Side-chain choices for a nanobody against a pathogenicity locus protein

The chemical problem at this site is a mixed surface: oily and aromatic side chains sit beside acidic ones, across both helices and loops. A binder has to cover the former without stranding the latter away from water or a polar partner. The target is a pathogenicity locus protein, possibly just one domain of it, and the binder is a nanobody. All structures and binding effects here are inferred by computation, not measured.

Target: MKRKIELKDLYSVGEATLRDFALLGIKTVSQLKKKNARSLYVKLSKIIGQKLDPCVEDVFSAAIAQARNPALPKEQRNWWYWSKIRKLRKF

Starting nanobody: QVQLVESGGGLVQAGGSLRLSCAVSGRTLGRYAVGWFRQAPGKEREFVATIRWSDGKTLYADSVKGRFTISRDTAKNMVFLQMNSLKIEDTALYYCAVTFGDNLDALVPEEAYQYWGQGTQVTVSS

Predicted complex (target, then binder):
Amino acid sequence: MKRKIELKDLYSVGEATLRDFALLGIKTVSQLKKKNARSLYVKLSKIIGQKLDPCVEDVFSAAIAQARNPALPKEQRNWWYWSKIRKLRKF
Amino acid sequence: QVQLVESGGGLVQAGGSLRLSCAVSGRTLGRYAVGWFRQAPGKEREFVATIRWSDGKTLYADSVKGRFTISRDTAKNMVFLQMNSLKIEDTALYYCAVTFGDNLDALVPEEAYQYWGQGTQVTVSS
């Protein structure tokens, strides 16, 4: 029987991001499917009490995209892909 | 809010050694990684090495493996690049850079690094 995909299995998600998810109350990939990256960023910033680097949101975007699409192309699993998307949306 | 200052560059004979330093200020969380990049005249900037701050995990470009060592001093918020067995082709402007992203198991392109130093020149002569 195949193992269920866990947060630690997601591309772009390392130890720092796993700690962020724990602070946000996110324990499973299924929970992540329903989340919005900007909302998580804002919530995390409030929990920590300071503004975070924008790339933290980009990691969340990569993680959410993978949760929603197990066949996500490899390029889109990298958080720096989402950095480019975020910067383009500002214009 | 992060500032980076490189030092330790200079002129060295082939086969010699140099140690570059990068002082990191404005650090807010223990979740960043520091990378070294280099740019030779007329060439694209290329990845050299990176170190993850939380656990010290390192990654190197193939061209420098076994010759260069990246390390950190957590008490001083400094990152070092020890460069041994230097070759003429190592001549470049060396930059340190910081990313607050995650996942350092693959080569991370320069677009993933958001804060950059001004660079320090390394010149290797025959």
């Amino acid at each position: 029987m195949k193992r269920k995909i866990e947060l630690k299995d997601l591309y772009s998600v390392g130890e720092a991001t796993l700690r962020d998810f724990a602070l946000l109350g996110i324990k499973t990939v299924s929970q992540l499917k329903k989340k919005n990256a900007r909302s998580l960023y804002v919530k995390l910033s409030k929990i920590i009490g300071q503004k975070l680097d924008p790339c933290v949101e980009d990691v969340f975007s990569a993680a959410i995209a993978q949760a929603r699409n197990p066949a996500l192309p490899k390029e889109q699993r990298n958080w720096w892909y989402w950095s480019k998307i975020r910067k383009l949306r500002k214009f | 809010q992060v500032q980076l200052v490189e030092s330790g560059g200079g002129l060295v004979q082939a086969g010699g050694s140099l140690r570059l330093s990068c002082a990191v200020s404005g650090r807010t969380l223990g979740r960043y990684a520091v990378g070294w990049f280099r740019q030779a005249p007329g060439k694209e900037r290329e990845f050299v090495a990176t170190i993850r701050w939380s656990d010290g995990k390192t990654l190197y470009a193939d061209s420098v493996k076994g010759r260069f060592t990246i390390s950190r001093d957590t008490a001083k918020n400094m990152v070092f690049l020890q460069m041994n067995s230097l070759k003429i082709e190592d001549t470049a402007l060396y930059y340190c850079a910081v990313t607050f992203g995650d996942n350092l198991d693959a080569l991370v392109p320069e677009e993933a690094y958001q804060y950059w130093g001004q660079g320090t020149q390394v010149t290797v002569s025959s």

Numbering runs sequentially along each chain, with no antibody scheme. At the start, the binder's CDR3 loop makes most of the contacts, while its Arg31, in CDR1, forms a salt bridge with target Asp20. Each mutant is built on and compared with the best design so far, which I call the template.

1. The binder bearing Q114L is predicted to stick to the target better than the starting design. Gln114, in CDR3, rests against target Cys55; leucine keeps that contact and reaches Trp79 too, plausibly because a nonpolar side chain suits both. Binder Ala112 loses touch with Trp79, but Tyr32 gains a hydrogen bond to target Asp53, and Phe100 picks up target Val56 and Val59. This mutant becomes the template.

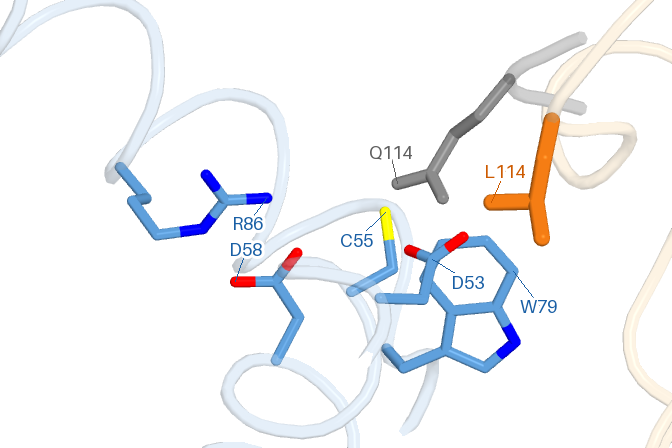
Q114L near target Cys55 and Trp79, with the old side chain gray, the new one orange and target residues blue. Throughout, dashed lines are the polar contacts of just the one model drawn; the description keeps to bonds found in a majority of the models.

2. F100M raises a flag for a large predicted affinity loss. The binder's Phe100, in CDR3, lies against target Asp53, Cys55, Val56, Val59 and Trp79. With methionine there is no reliable model of the complex, so I can only infer that this template depends on the ring filling that patch. Phenylalanine stays.

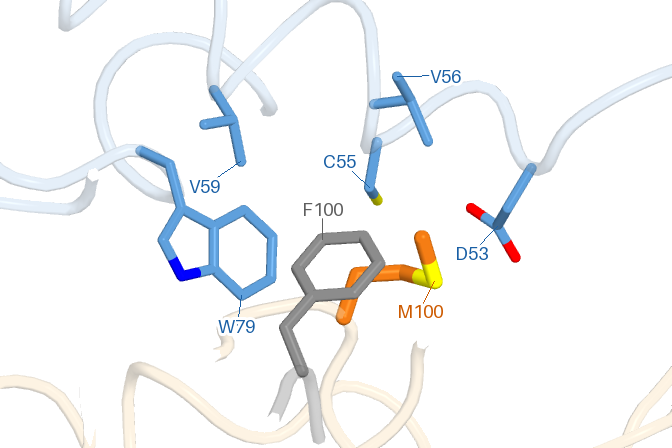
F100M with target Asp53, Cys55, Val56, Val59 and Trp79.

3. Checked in silico, S54G, F100M and D102S together look like an upgrade. Binder position 54, in CDR2, has no lasting contact either way. Met100 now settles against target Cys55, Val56 and Trp79. In CDR3, Asp102 hydrogen-bonds to the target backbone from Gly14 to Thr17 and to the Thr17 side chain; serine gives that up and sits against Ser12. Binder Asn103 gains a bond to the Ser12 backbone, and Ala112 regains Trp79. Perhaps releasing the aspartate's grip lets the loop reseat, though no single replacement can take the credit. All three carry forward.

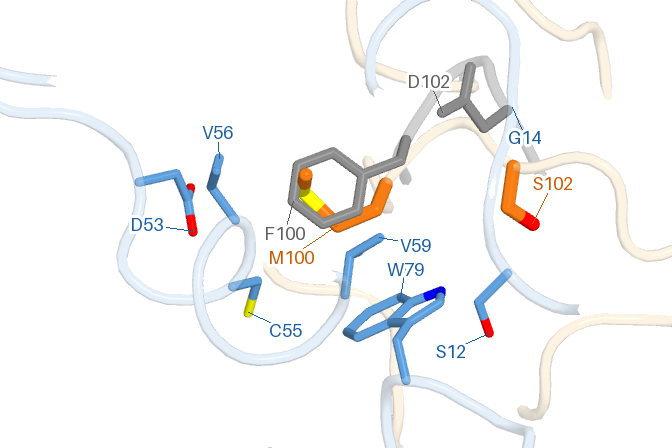
F100M and D102S with target Ser12, Gly14, Cys55, Val56 and Trp79.

4. The R27L mutant is a worse predicted binder than the template. Arg27, in CDR1, forms a salt bridge with target Asp53, whereas uncharged leucine finds no steady partner. The bridge from binder Glu111 to target Lys84 also disappears. Lost charge pairing is a tempting explanation, but these contacts don't establish it. The template keeps arginine.

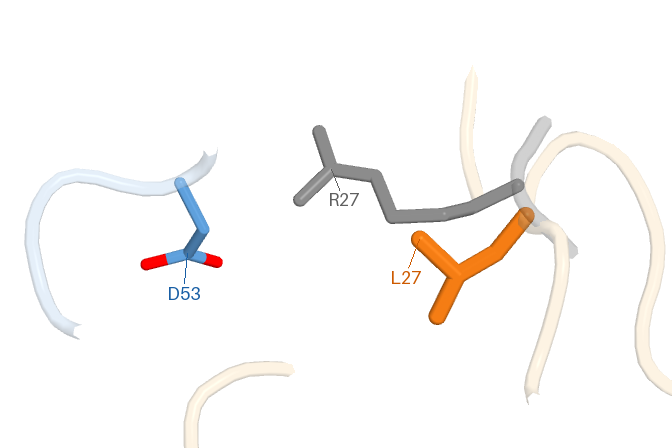
R27L beside target Asp53.

5. With T99L, P109V and A112L, the binder is expected to stick far worse than the template. All are in CDR3: Thr99 grazes target Trp79, Pro109 leans on Trp80, and Ala112 meets both rings. The mutant yields no dependable binding geometry. Added bulk or the loss of proline's rigidity could be responsible, and the effects can't be separated. None is kept.

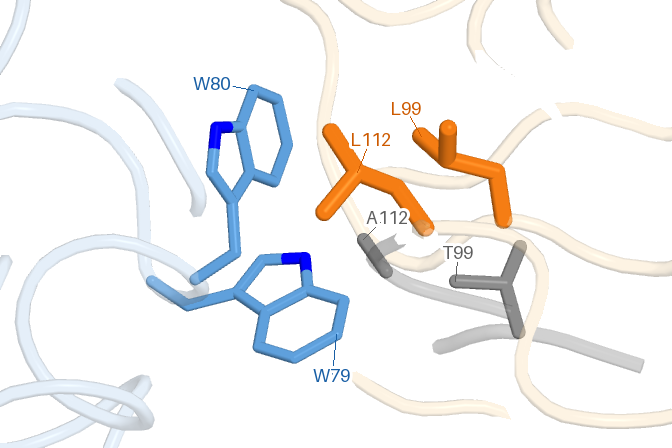
T99L and A112L with target Trp79 and Trp80.

6. Y115Q is flagged for a possible affinity loss in the calculation. Tyr115, at the end of CDR3, hydrogen-bonds to target Asp53. Glutamine could donate such a bond, but it is shorter and floppier and makes no consistent contact. The binder also loses its Tyr32 bond to Asp53, its Glu111 bridge to Lys84 and its Leu114 contact with Cys55, suggesting a wider disturbance. Tyrosine stays.

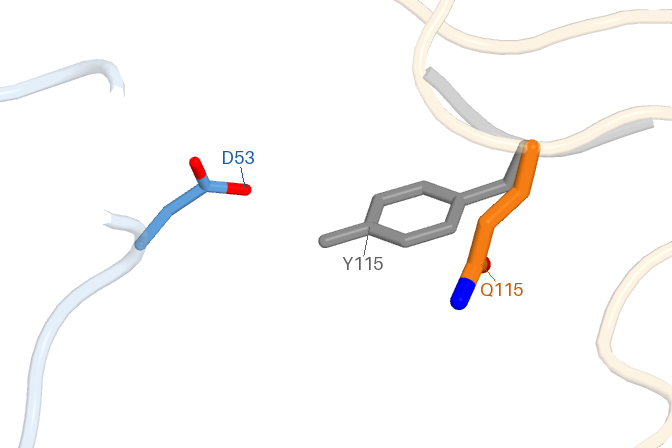
Y115Q beside target Asp53.

7. The reversion M100F looks like a large downgrade in silico. Phenylalanine keeps methionine's contacts with target Cys55, Val56 and Trp79 and adds Val59, while binder Ser102 gains a hydrogen bond to Trp79, so the contacts don't explain the drop. Compare mutant 2: the preference at position 100 has flipped, and the backgrounds differ only by S54G and D102S. Met100 stays.

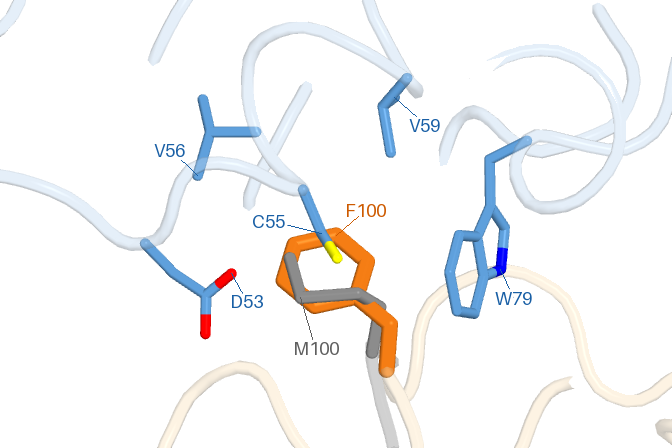
M100F with target Cys55, Val56, Val59 and Trp79.

8. The P109N mutant is a far worse binder than the template, by prediction. Pro109 sets its ring against target Trp80, and with asparagine the complex can't be modelled convincingly. Proline offers a nonpolar face and restrains the backbone; a flexible polar residue probably supplies neither. The replacement is dropped.

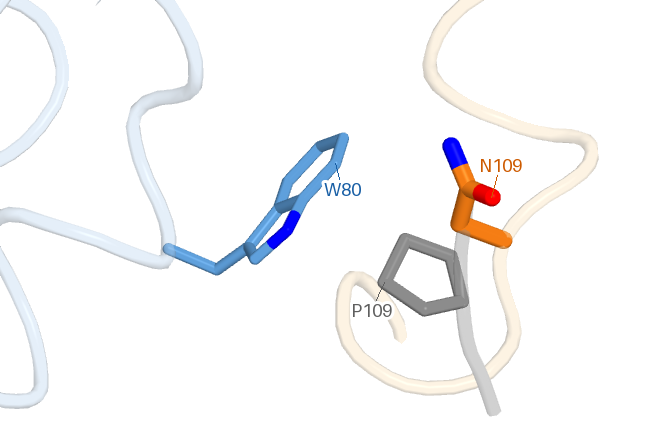
P109N beside target Trp80.

9. The binder carrying M100Y is modelled as sticking less well than the template. Tyrosine touches the same target residues as phenylalanine, Val59 included, and binder Tyr115 loses its bond to Asp53. Both aromatics trail methionine in this background, so a flexible chain may fit the patch more comfortably. Why tyrosine costs less is unclear. The template is unchanged.

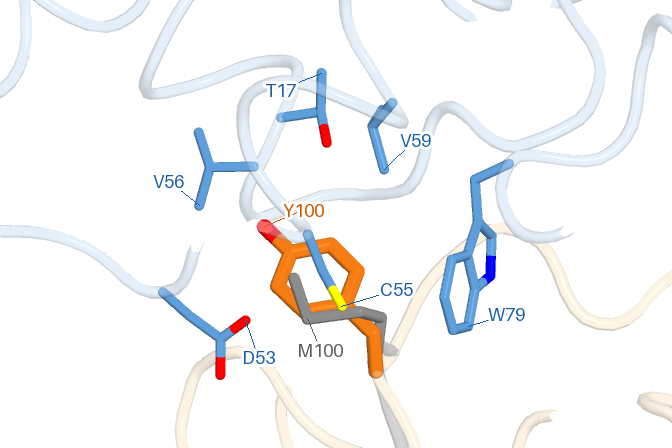
M100Y with target Cys55, Val56, Val59 and Trp79.

10. For Y115H, the computed flag is a possible loss of affinity. Histidine only brushes target Asp53, where tyrosine makes a hydrogen bond. Taken with the glutamine result, this suggests that polarity alone is insufficient and tyrosine's reach matters. Tyr115 is retained.

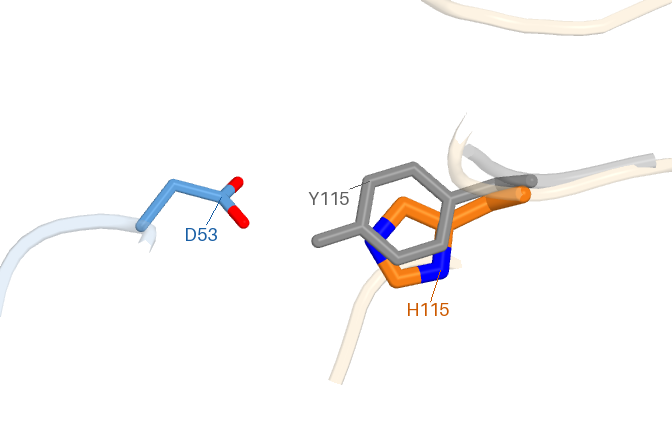
Y115H beside target Asp53.

11. G54N looks like a wash in silico. The binder's Gly54 has no regular contact, and asparagine just skims target Glu15 and Ala16. This edge position seems to have room for a small polar side chain without rewarding it. Glycine stays.

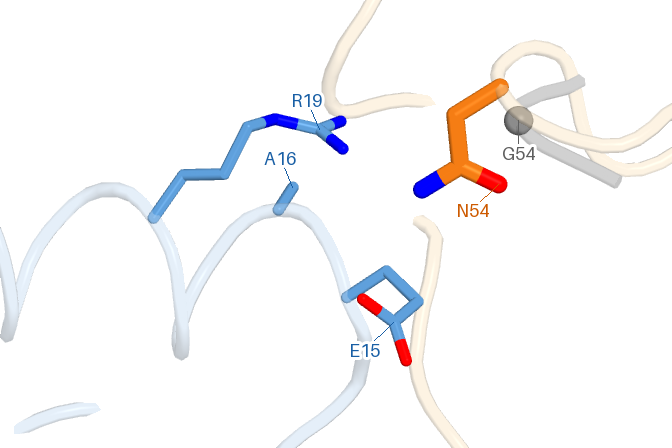
G54N near target Glu15, Ala16 and Arg19.

12. The V108T mutant is a better predicted binder than the template. Val108, in CDR3, touches target Trp80, while threonine has no persistent contact, and the bridge from binder Glu111 to target Lys84 goes too. Those losses don't explain a gain. Threonine is similar in shape but has a hydroxyl, which may suit a position partly in water. This is the new template.

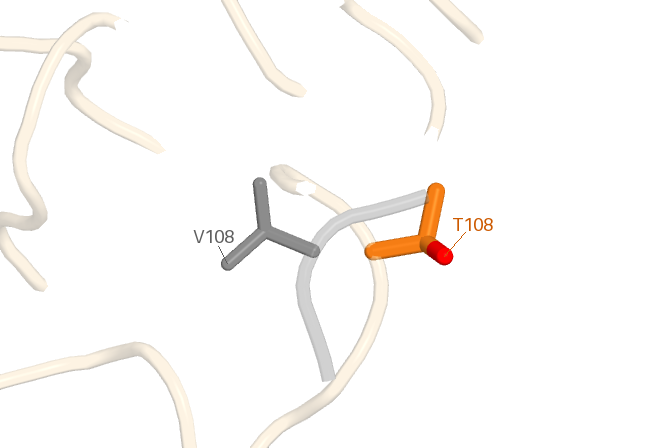
V108T, with the old binder laid onto the new pose and no target residue near enough to draw.

13. The binder with G101F is predicted to hold the target far less well than the template. Gly101, in CDR3, lightly touches target Gly14 and Glu15, and phenylalanine leaves the binder without a credible placement. The loop may lack room for a ring, or need a backbone shape that glycine adopts easily. Glycine stays.

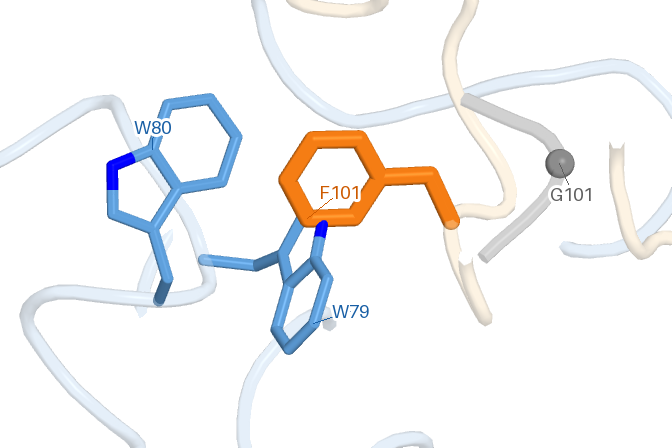
G101F laid onto the earlier design's pose, with target Trp79 and Trp80.

14. R27L, on the current template, is flagged for a possible computed affinity gain. As in mutant 4, the binder gives up its salt bridge to target Asp53 and leucine finds no partner. Only V108T separates the two backgrounds, and the contacts don't account for the reversal. The bridge appears dispensable here, as exposed ion pairs often are. Leu27 carries forward.

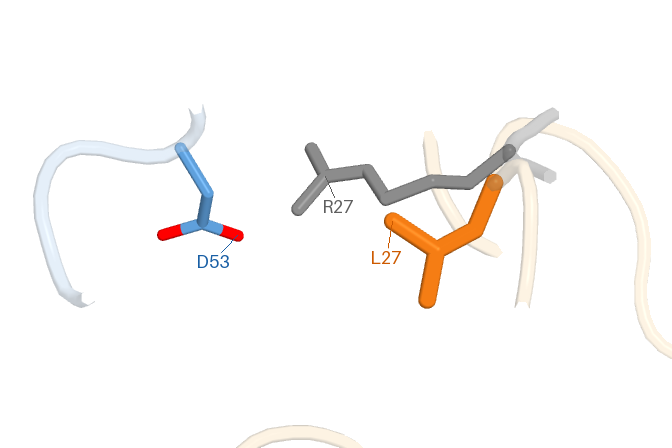
R27L near target Asp53.

15. Combining A106F, P109Y and A112T looks like a major downgrade in silico. In the template, these CDR3 residues all lie against target Trp80, and Ala106 also meets Tyr11. No trustworthy complex emerges once they are enlarged. Crowding around the tryptophan is plausible, though no one replacement can be blamed. All are discarded.

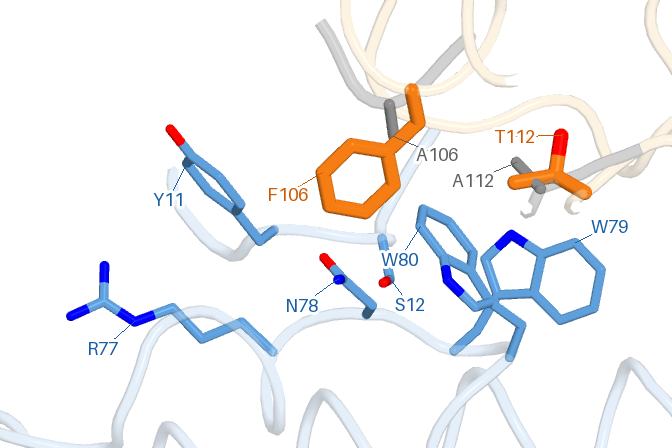
A106F and A112T with target Tyr11, Ser12, Trp79 and Trp80.

16. The P109L mutant is expected to be a worse binder than the template. Leucine keeps the contact with target Trp80, binder Glu111 joins it there, and Asp105 gains a packing contact with target Tyr11. However, binder Ser102 loses its hydrogen bonds to Trp79 and the Ser12 backbone, and the Asp105 backbone loses its bond to Tyr11. Leucine seems to supply proline's nonpolar surface without its control of loop shape. Proline stays.

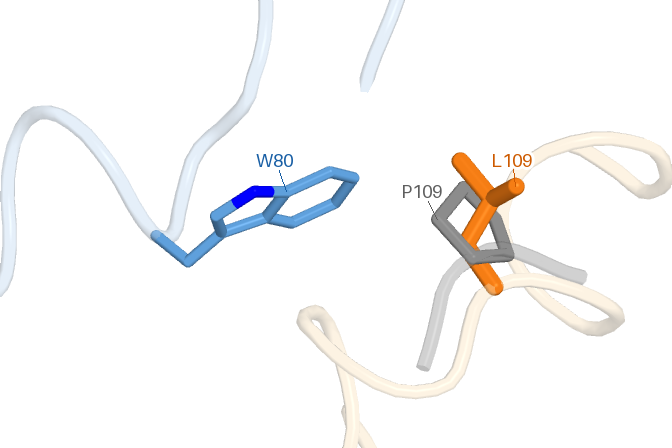
P109L beside target Trp80.

17. The binder bearing A106R is computed to stick far worse than the template. Alanine nestles against target Tyr11 and Trp80; arginine touches and hydrogen-bonds to Tyr11 but leaves Trp80. Binder Thr108, Glu111 and Ala112 gain contacts with Trp80, Lys84 and Trp79 respectively. Yet the bonds from binder Ser102 to target Ser12 and from Asp105 to Tyr11 vanish, as does binder Arg52's contact with Glu15. The long charged chain probably displaces the loop, and it is not kept.

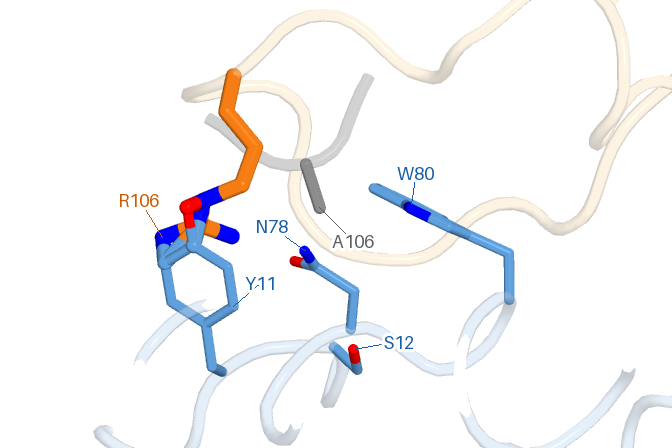
A106R with target Tyr11, Ser12, Asn78 and Trp80.

18. D55G draws a flag for a large predicted affinity loss. The binder's Asp55, in CDR2, lies against target Glu15, so removing it might seem to relieve repulsion. But glycine makes no steady contact, and the binder also loses Arg52's contact with Glu15, Tyr32's packing against Asp53 and Ser102's bond to Trp79. Aspartate may help organize CDR2, or glycine may make it too flexible. Asp55 stays.

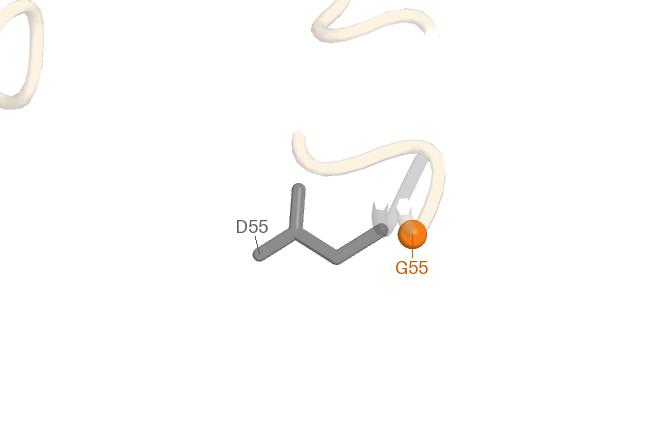
D55G, with the old binder laid onto the new pose and no target residue within drawing range.

The best design overall is mutant 14, carrying R27L, S54G, F100M, D102S, V108T and Q114L. It is predicted to bind far better than the start, with a confidently modelled interface.

Final nanobody: QVQLVESGGGLVQAGGSLRLSCAVSGLTLGRYAVGWFRQAPGKEREFVATIRWGDGKTLYADSVKGRFTISRDTAKNMVFLQMNSLKIEDTALYYCAVTMGSNLDALTPEEAYLYWGQGTQVTVSS

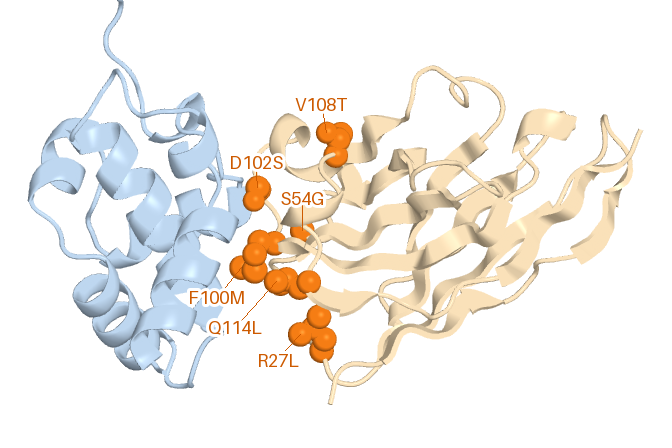
The final complex, with the target pale blue, the binder pale orange and the side chains that differ from the start as orange spheres.

So what does this target want? The predictions favor nonpolar cover over its Cys55, Val56 and Trp79, supplied by binder Leu114 and Met100, with methionine preferred only alongside Gly54 and Ser102. Around target Tyr11 and Trp80, they favor compact side chains: binder Ala106, Pro109 and Ala112, with threonine preferred to valine at nearby 108.

Polar contacts complete the modelled interface. Binder Ser102 and Asn103 bond to the target's Ser12 backbone, Ser102 also to Trp79, and the Asp105 backbone to Tyr11. Binder Arg31 pairs with target Asp20 and Tyr32 with Asp53, though neither is varied here, while Arg52 and Asp55 lie against Glu15. Tyrosine is favored at binder position 115, even though its bond to Asp53 is not among the final design's contacts.

The predictions argue against bulk at binder positions 101 and 106, replacing Pro109, and cutting Asp55 to glycine just because it faces a like charge. Extra contacts and salt bridges are unreliable guides to predicted affinity here, and positions 27 and 100 show that a replacement can deserve another try once the template changes.